Student: Which surface of the target does this nanobody cover?

Tutor: It lies along an exposed strand of FeoC, an iron transport protein from Vibrio astriarenae, and reaches toward the C-terminal stretch. All structures are computed, and binding effects are predicted from those modelled interfaces rather than measured.

Student: The target sequence is: MIVSQLYEYICQQGTMSQAQLAQHFGVSADGIDAMLDIWIQKGKLSRLLDTNPITKKQSVRYAVTKDDGLSVTVTM

The starting nanobody, numbered sequentially rather than by an antibody scheme, is: QVQLVESGGGLVQAGGSLRLSCAASGSVSDNSQTGWYRQAPGKQRELVATINRRGNTRYADSVKGRFTISRDNAKNTVYLQMNSLKPEDTAVYYCRHLERGRRIIYRYWGQGTQVTVSS

Modelled complex:
């Protein structure tokens, strides 16, 4: 149930950071990633590692997988 | 890690042409896609064109027939040839590079290059 609720929430909100999901569902960041990995293995979600072009800091986000060849199309 | 350097932006009269370049450094694989996105003031960033390593391309409808995306694998550089430019093409153009990893996609953005088309 919570694993499906996570997926549905991302469908509604669009691309979500790991921290945003952890706060919303009251679950650790590691717990969020573990539960979403199920959807990632099924090809329904994509795990994105974004690198800031200025600071070089990285963050993890999740988005619904869209078919665009080799990669996921991502909006800002 | 991949780093991106955009160049080729500037001021041009309507009907003119520009060529944008996006040079990638670092670990560029055969399982990757590079694209150009643009953002005009007050608008959302939108797709312009993408190309993968196999040469498959996609274009936004608003640029089809005027813009051509291409690549030079030896230089790890992707080009956007922009012809018949219109004032509505004015925007900051960003290069975006995707590397497909194992159950993860690495996203890299350039810092952007301004394109201004005067009437």
């Amino acid at each position: 149930m919570i694993v499906s609720q996570l997926y549905e929430y991302i469908c509604q909100q669009g691309t979500m950071s790991q921290a945003q999901l952890a706060q919303h569902f009251g679950v650790s960041a590691d717990g969020i990633d573990a539960m979403l990995d199920i959807w990632i293995q099924k090809g329904k979600l994509s795990r994105l590692l974004d690198t800031n072009p200025i600071t070089k800091k990285q963050s993890v986000r999740y988005a619904v997988t869209k078919d665009d060849g080799l990669s996921v199309t991502v909006t800002m | 890690q991949v780093q991106l350097v955009e160049s080729g932006g500037g001021l041009v009269q309507a009907g003119g042409s520009l060529r944008l370049s996006c040079a990638a450094s670092g670990s560029v694989s055969d399982n990757s896609q590079t694209g150009w996105y643009r953002q005009a003031p007050g608008k959302q960033r939108e797709l312009v064109a993408t190309i993968n390593r196999r040469g498959n391309t996609r274009y936004a409808d608003s640029v089809k027939g005027r813009f051509t995306i291409s690549r030079d694998n030896a230089k790890n550089t992707v080009y956007l040839q922009m012809n018949s430019l219109k004032p509505e093409d004015t925007a900051v153009y960003y290069c975006r590079h995707l590397e497909r990893g194992r159950r993860i996609i690495y996203r890299y953005w350039g810092q952007g290059t301004q394109v201004t088309v005067s009437s």

How do they meet?

Tutor: In the binder's CDR3 loop, I105 and R107 pair backbone to backbone with target R47, L49 and T51. Binder R103 and R107 form salt bridges with target D37 and D50, respectively. Every swap is made in the best binder so far, the template.

Student: What does Q33R/I104L/R107K do?

Tutor: It gives a large predicted loss. In the template, Q33 has no steady contact, I104 rests on target R47 and L49, and R107 pairs with target D50. The mutant cannot be placed reliably, so no single swap can be blamed.

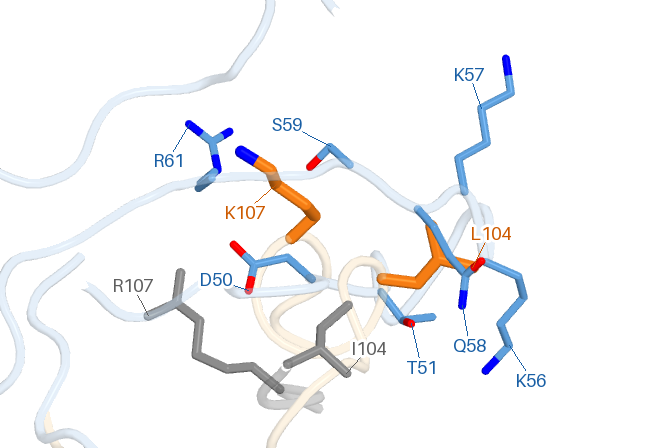
R107K and I104L, laid onto the template's pose near target D50, T51 and R61, with old side chains gray, new ones orange and target residues blue. Here and below, any dashes link polar atoms that lie close in one sampled model; the text goes by what most predictions agree on, which may be fewer bonds.

Student: And R103Y?

Tutor: Predicted affinity is essentially unchanged, so the template stays. Tyrosine gives up the salt bridge to target D37, keeps the contacts with target Q41 and R47, and adds packing against target I40. The new packing may offset the lost charge pair.

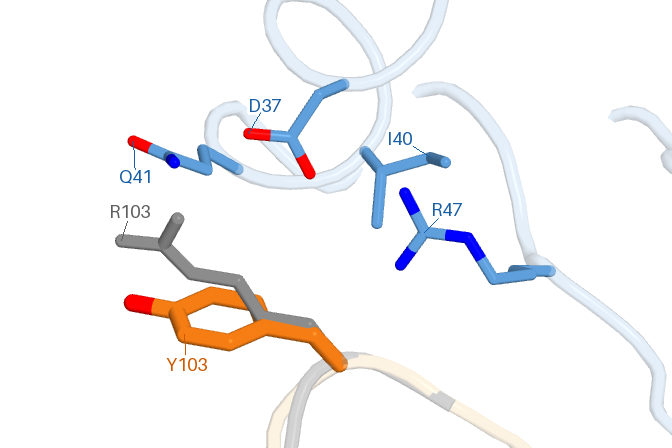
R103Y beside target D37, I40, Q41 and R47.

Student: How about D30T/R54Y/R107E?

Tutor: The calculation strongly disfavors it and finds no dependable pose. Binder D30 and R54 have no steady contacts to lose. Glutamate at 107 might repel target D50, but that swap is not isolated.

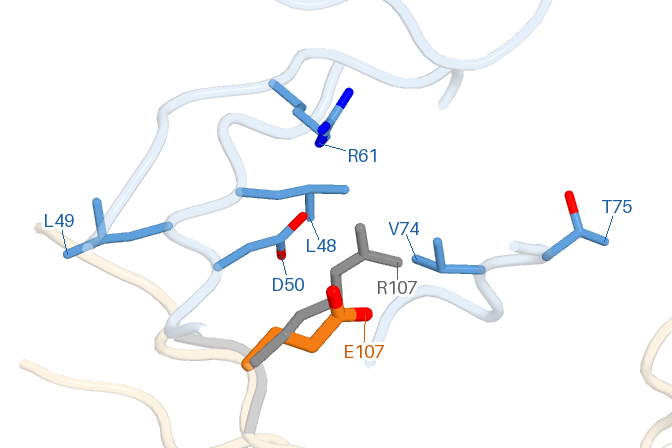
R107E, laid onto the template's pose near target L48, D50 and R61.

Student: What happens with Q33I/I104Y?

Tutor: Predicted affinity increases, and this becomes the template. Unlike the glutamine, I33 packs against target G69 and L70. Y104 keeps target R47 and L49 and extends to V60. The pose shifts, bringing binder N31 to target S71, binder L98 to target D68, and binder R58 into a salt bridge with target D67. Both swaps plausibly bury more nonpolar surface, though their contributions cannot be separated.

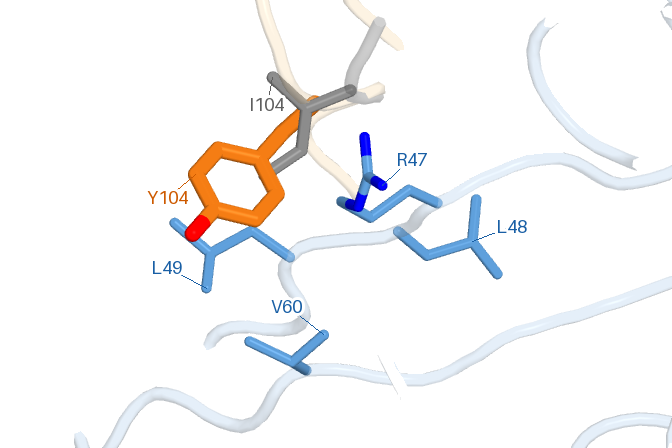
I104Y beside target R47, L49 and V60.

Student: What about Y106V?

Tutor: It is expected to be a weaker binder. Valine still touches target L49, but the pose moves and contacts with target D68, S71 and V72 drop away. The larger ring may help position the loop.

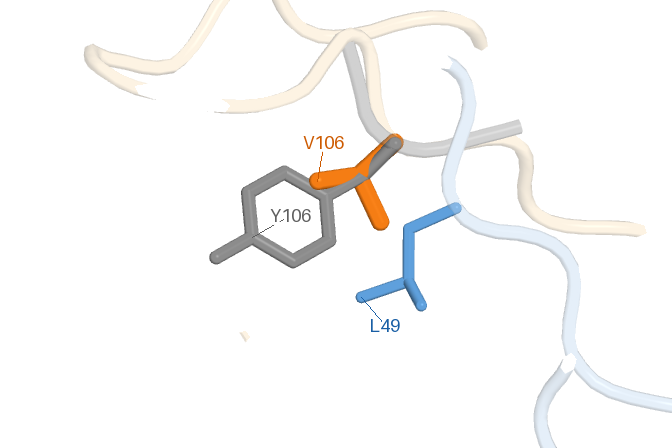
Y106V beside target L49.

Student: How does N31T/R58L/I105P fare?

Tutor: Predicted affinity decreases sharply, with no reliable placement. In the template, N31 and R58 hold target S71 and D67, while I105 pairs with the target strand. Proline lacks the backbone NH that such pairing needs, a plausible cause, although the other swaps may contribute.

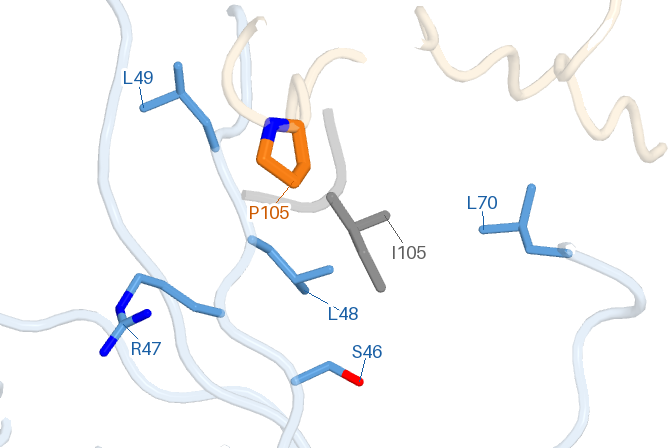
I105P, laid onto the template's pose near target R47, L48 and L49.

Student: And L98V/I105D/Y106F?

Tutor: That is a large predicted loss, and the pose is uncertain. The original residues all lie against target leucines: L98 on L70, I105 on L48 and L70, and Y106 on L49. Burying aspartate there is probably costly, but it is not tested alone.

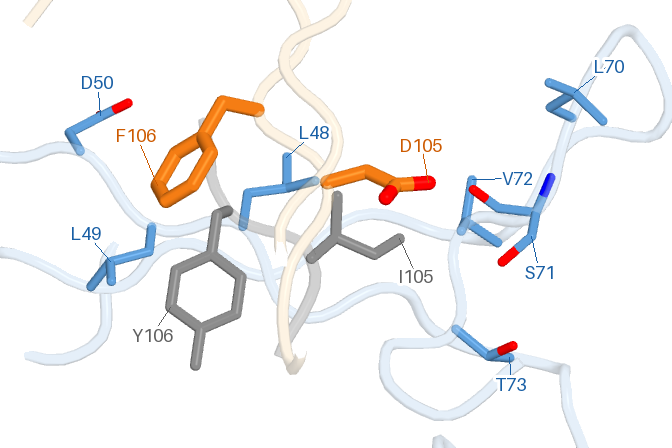
I105D and Y106F near target L48, L49 and L70.

Student: What comes of N31Y/I33F/R58V?

Tutor: It is heavily disfavored by the calculation. F33 keeps target L70 and trades G69 for V72, but Y31 loses the hydrogen bond to target S71, and V58 lets go of target D67. The ring apparently cannot compensate.

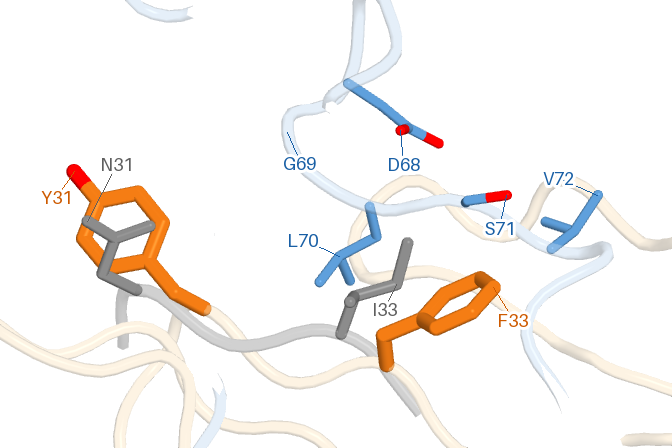
I33F and N31Y near target G69, L70, S71 and V72.

Student: What about R103L/I105T?

Tutor: Predicted affinity decreases. Both positions keep their backbone hydrogen bonds, but L103 loses the salt bridge that this template's arginine makes with target D33, and the smaller, more polar T105 no longer reaches target L70. Either could matter, as could the shifted pose.

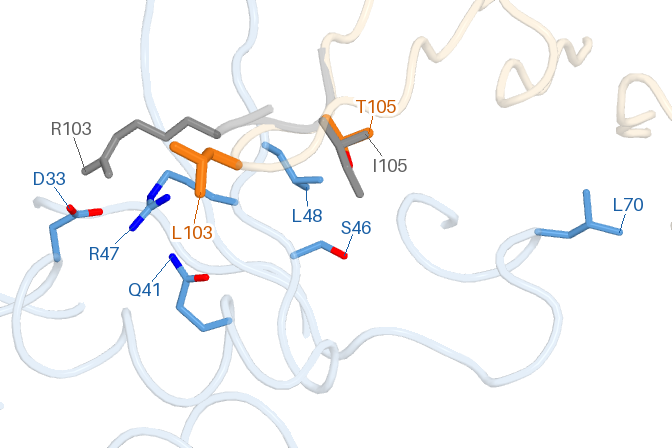
I105T and R103L near target D33, R47, L48 and L70.

Student: And R58T/Y104D?

Tutor: A much weaker binder is expected, with no trustworthy pose. The swaps remove the arginine paired with target D67 and the ring covering target R47, L49 and V60. Aspartate seems a poor match for that largely nonpolar patch.

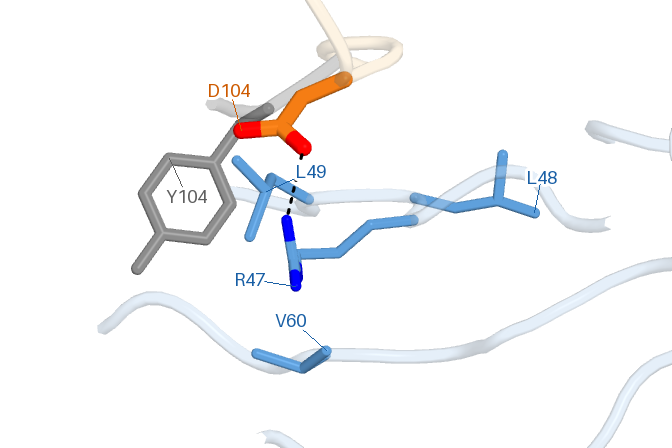
Y104D beside target R47, L49 and V60.

Student: What does R58L do alone?

Tutor: It brings a predicted loss. Leucine can make neither arginine's salt bridge with target D67 nor its hydrogen bond to that backbone, and contacts with target D68, S71 and V72 also lapse. Arginine probably helps steady this side of the template.

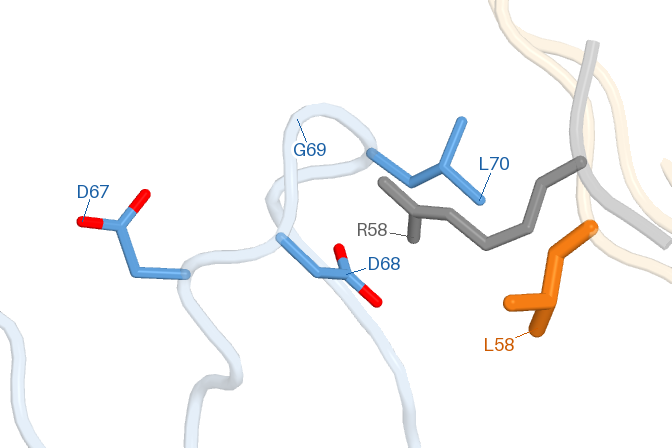
R58L near target D67, D68 and L70.

Student: How does R103H/R107Q come out?

Tutor: Predicted affinity falls steeply. H103 loses target D33 and only grazes target R47. Q107 keeps the strand pairing but replaces the salt bridge to target D50 with a hydrogen bond. The shifted pose gains some contacts and loses others, so the cause is hard to assign.

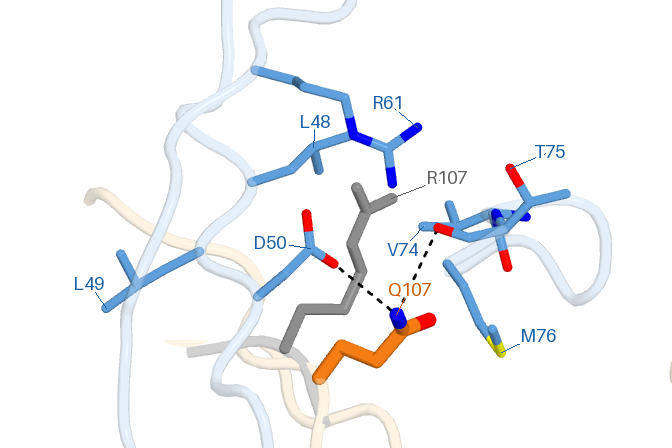
R107Q near target L49, D50 and R61.

Student: And I105L/Y108V?

Tutor: The calculation disfavors it. L105 keeps the backbone pairing and target L48 but loses target L70, while V108 scarcely reaches target T51, where tyrosine rests. Shape and reach may count as well as hydrophobicity.

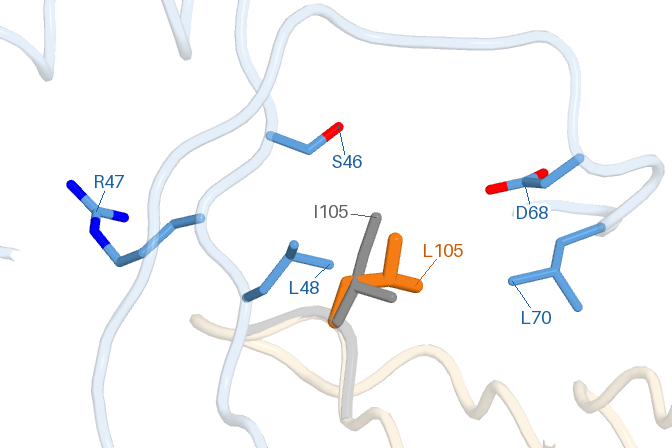
I105L near target R47, L48 and L70.

Student: What about R100K/I105R/Y108F?

Tutor: The predicted loss is large. K100 loses the hydrogen bond to target S71 and most of its contact with target V72. R105 gains a salt bridge to target D68 but leaves target L70, and F108 still covers target T51. The new charge pair seems not to repay the losses.

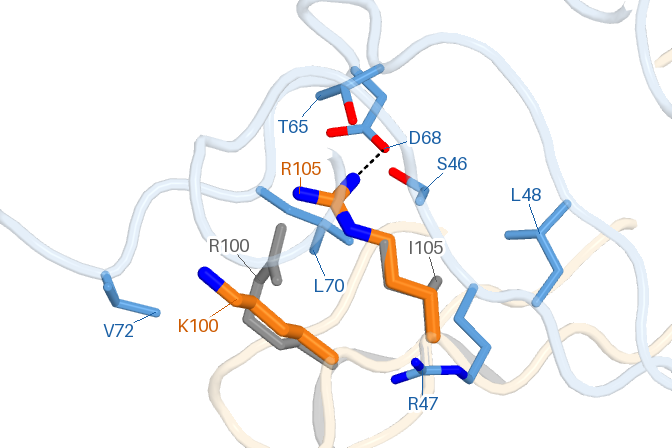
I105R and R100K near target L48, D68, L70 and V72.

Student: What does Y104V/R107Q give?

Tutor: It is expected to be a far weaker binder. V104 retains target R47 and L49 but falls short of V60, and Q107 again exchanges the salt bridge with target D50 for a hydrogen bond. The pose moves too, and neither swap is isolated.

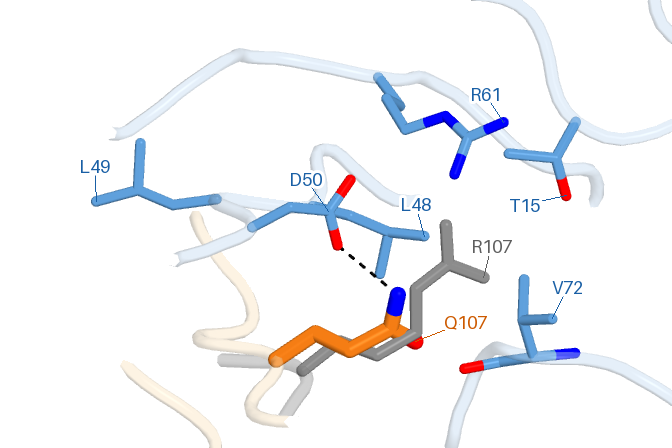
R107Q beside target L48, L49, D50 and R61.

Student: And R107N alone?

Tutor: It is favored by the calculation and becomes the template. Asparagine keeps the backbone pairing with target L49 and T51 and hydrogen bonds to target D50, so that salt bridge is dispensable. The contacts do not really explain the gain: glutamine makes similar ones, and the shifted pose loses the binder R58 salt bridge and contacts with target S71 and D68. The glutamine mutants may suffer from their partner swaps or from the longer side chain.

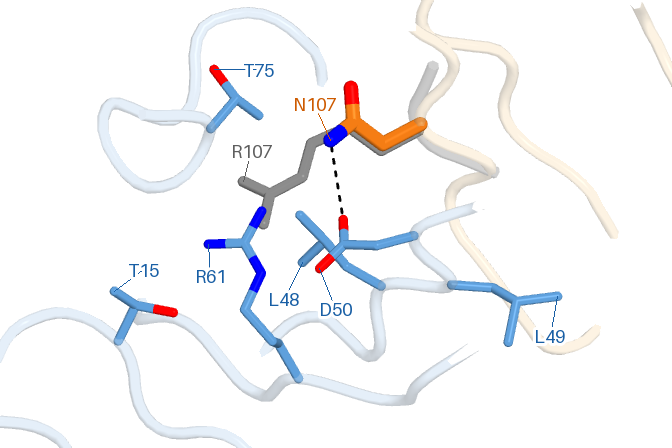
R107N beside target L49, D50 and R61.

Student: How about S32T/R53Y/E99Q?

Tutor: It yields a predicted gain and is carried forward as the template. Binder S32 and E99 only brush target L70, and none of the new residues contacts the target steadily. Binder L98 gains packing against target V72, so the effect may be indirect, but its source is unclear.

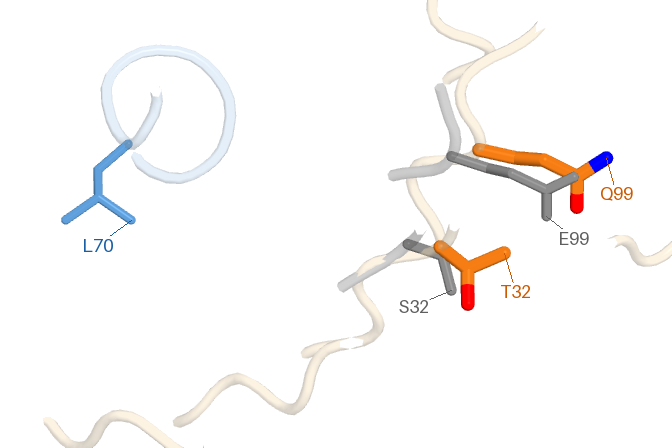
S32T and E99Q near target L70.

Student: What happens with R96A/L98F/Y106H?

Tutor: Predicted affinity decreases greatly. A96 loses arginine's hydrogen bonds to the backbone of target V72, T73 and T75. F98 keeps target V72 but loses T73, and H106 hardly meets target L49. Together they probably loosen the hold on both the strand and the C-terminal stretch.

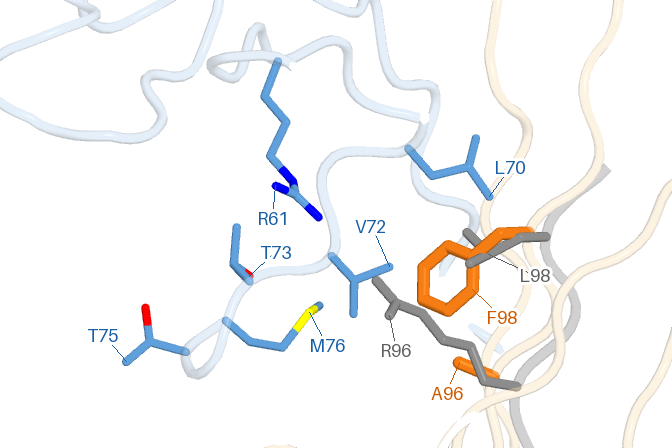
R96A and L98F near target R61, V72, T73 and T75.

Student: Which design is best overall?

Tutor: The one carrying S32T/Q33I/R53Y/E99Q/I104Y/R107N, with a large predicted gain over the start and a confidently modelled interface. Its sequence is: QVQLVESGGGLVQAGGSLRLSCAASGSVSDNTITGWYRQAPGKQRELVATINYRGNTRYADSVKGRFTISRDNAKNTVYLQMNSLKPEDTAVYYCRHLQRGRRYIYNYWGQGTQVTVSS

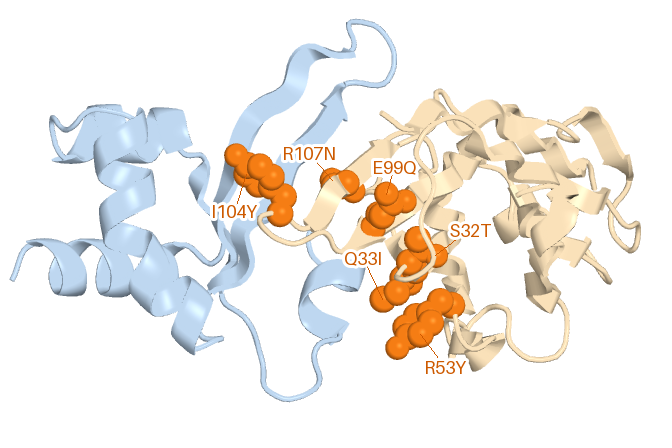
The final complex, with the target pale blue, the binder pale orange and side chains that differ from the start as orange spheres.

Student: So what does this target want from a binder?

Tutor: The predictions favor a CDR3 that pairs with target R47, L49 and T51 through the backbone of binder positions 105 and 107. They favor isoleucine at 105, asparagine at 107 facing target D50, and tyrosines at 104, 106 and 108 over target V60, L49 and T51. Binder position 103 accepts arginine or, in the starting design, tyrosine.

They also favor a hold on the target's C-terminal stretch: nonpolar I33 and L98 in the binder against target T73, binder R96 donating hydrogen bonds to the nearby backbone, and framework Y37, R45 and W109 around target M76.

The calculation disfavors valine at binder position 106 and, in an earlier pose, leucine at 58. Proline or charge at 105, small or acidic residues at 104 and alanine at 96 also look best avoided, though that evidence comes only from combined swaps.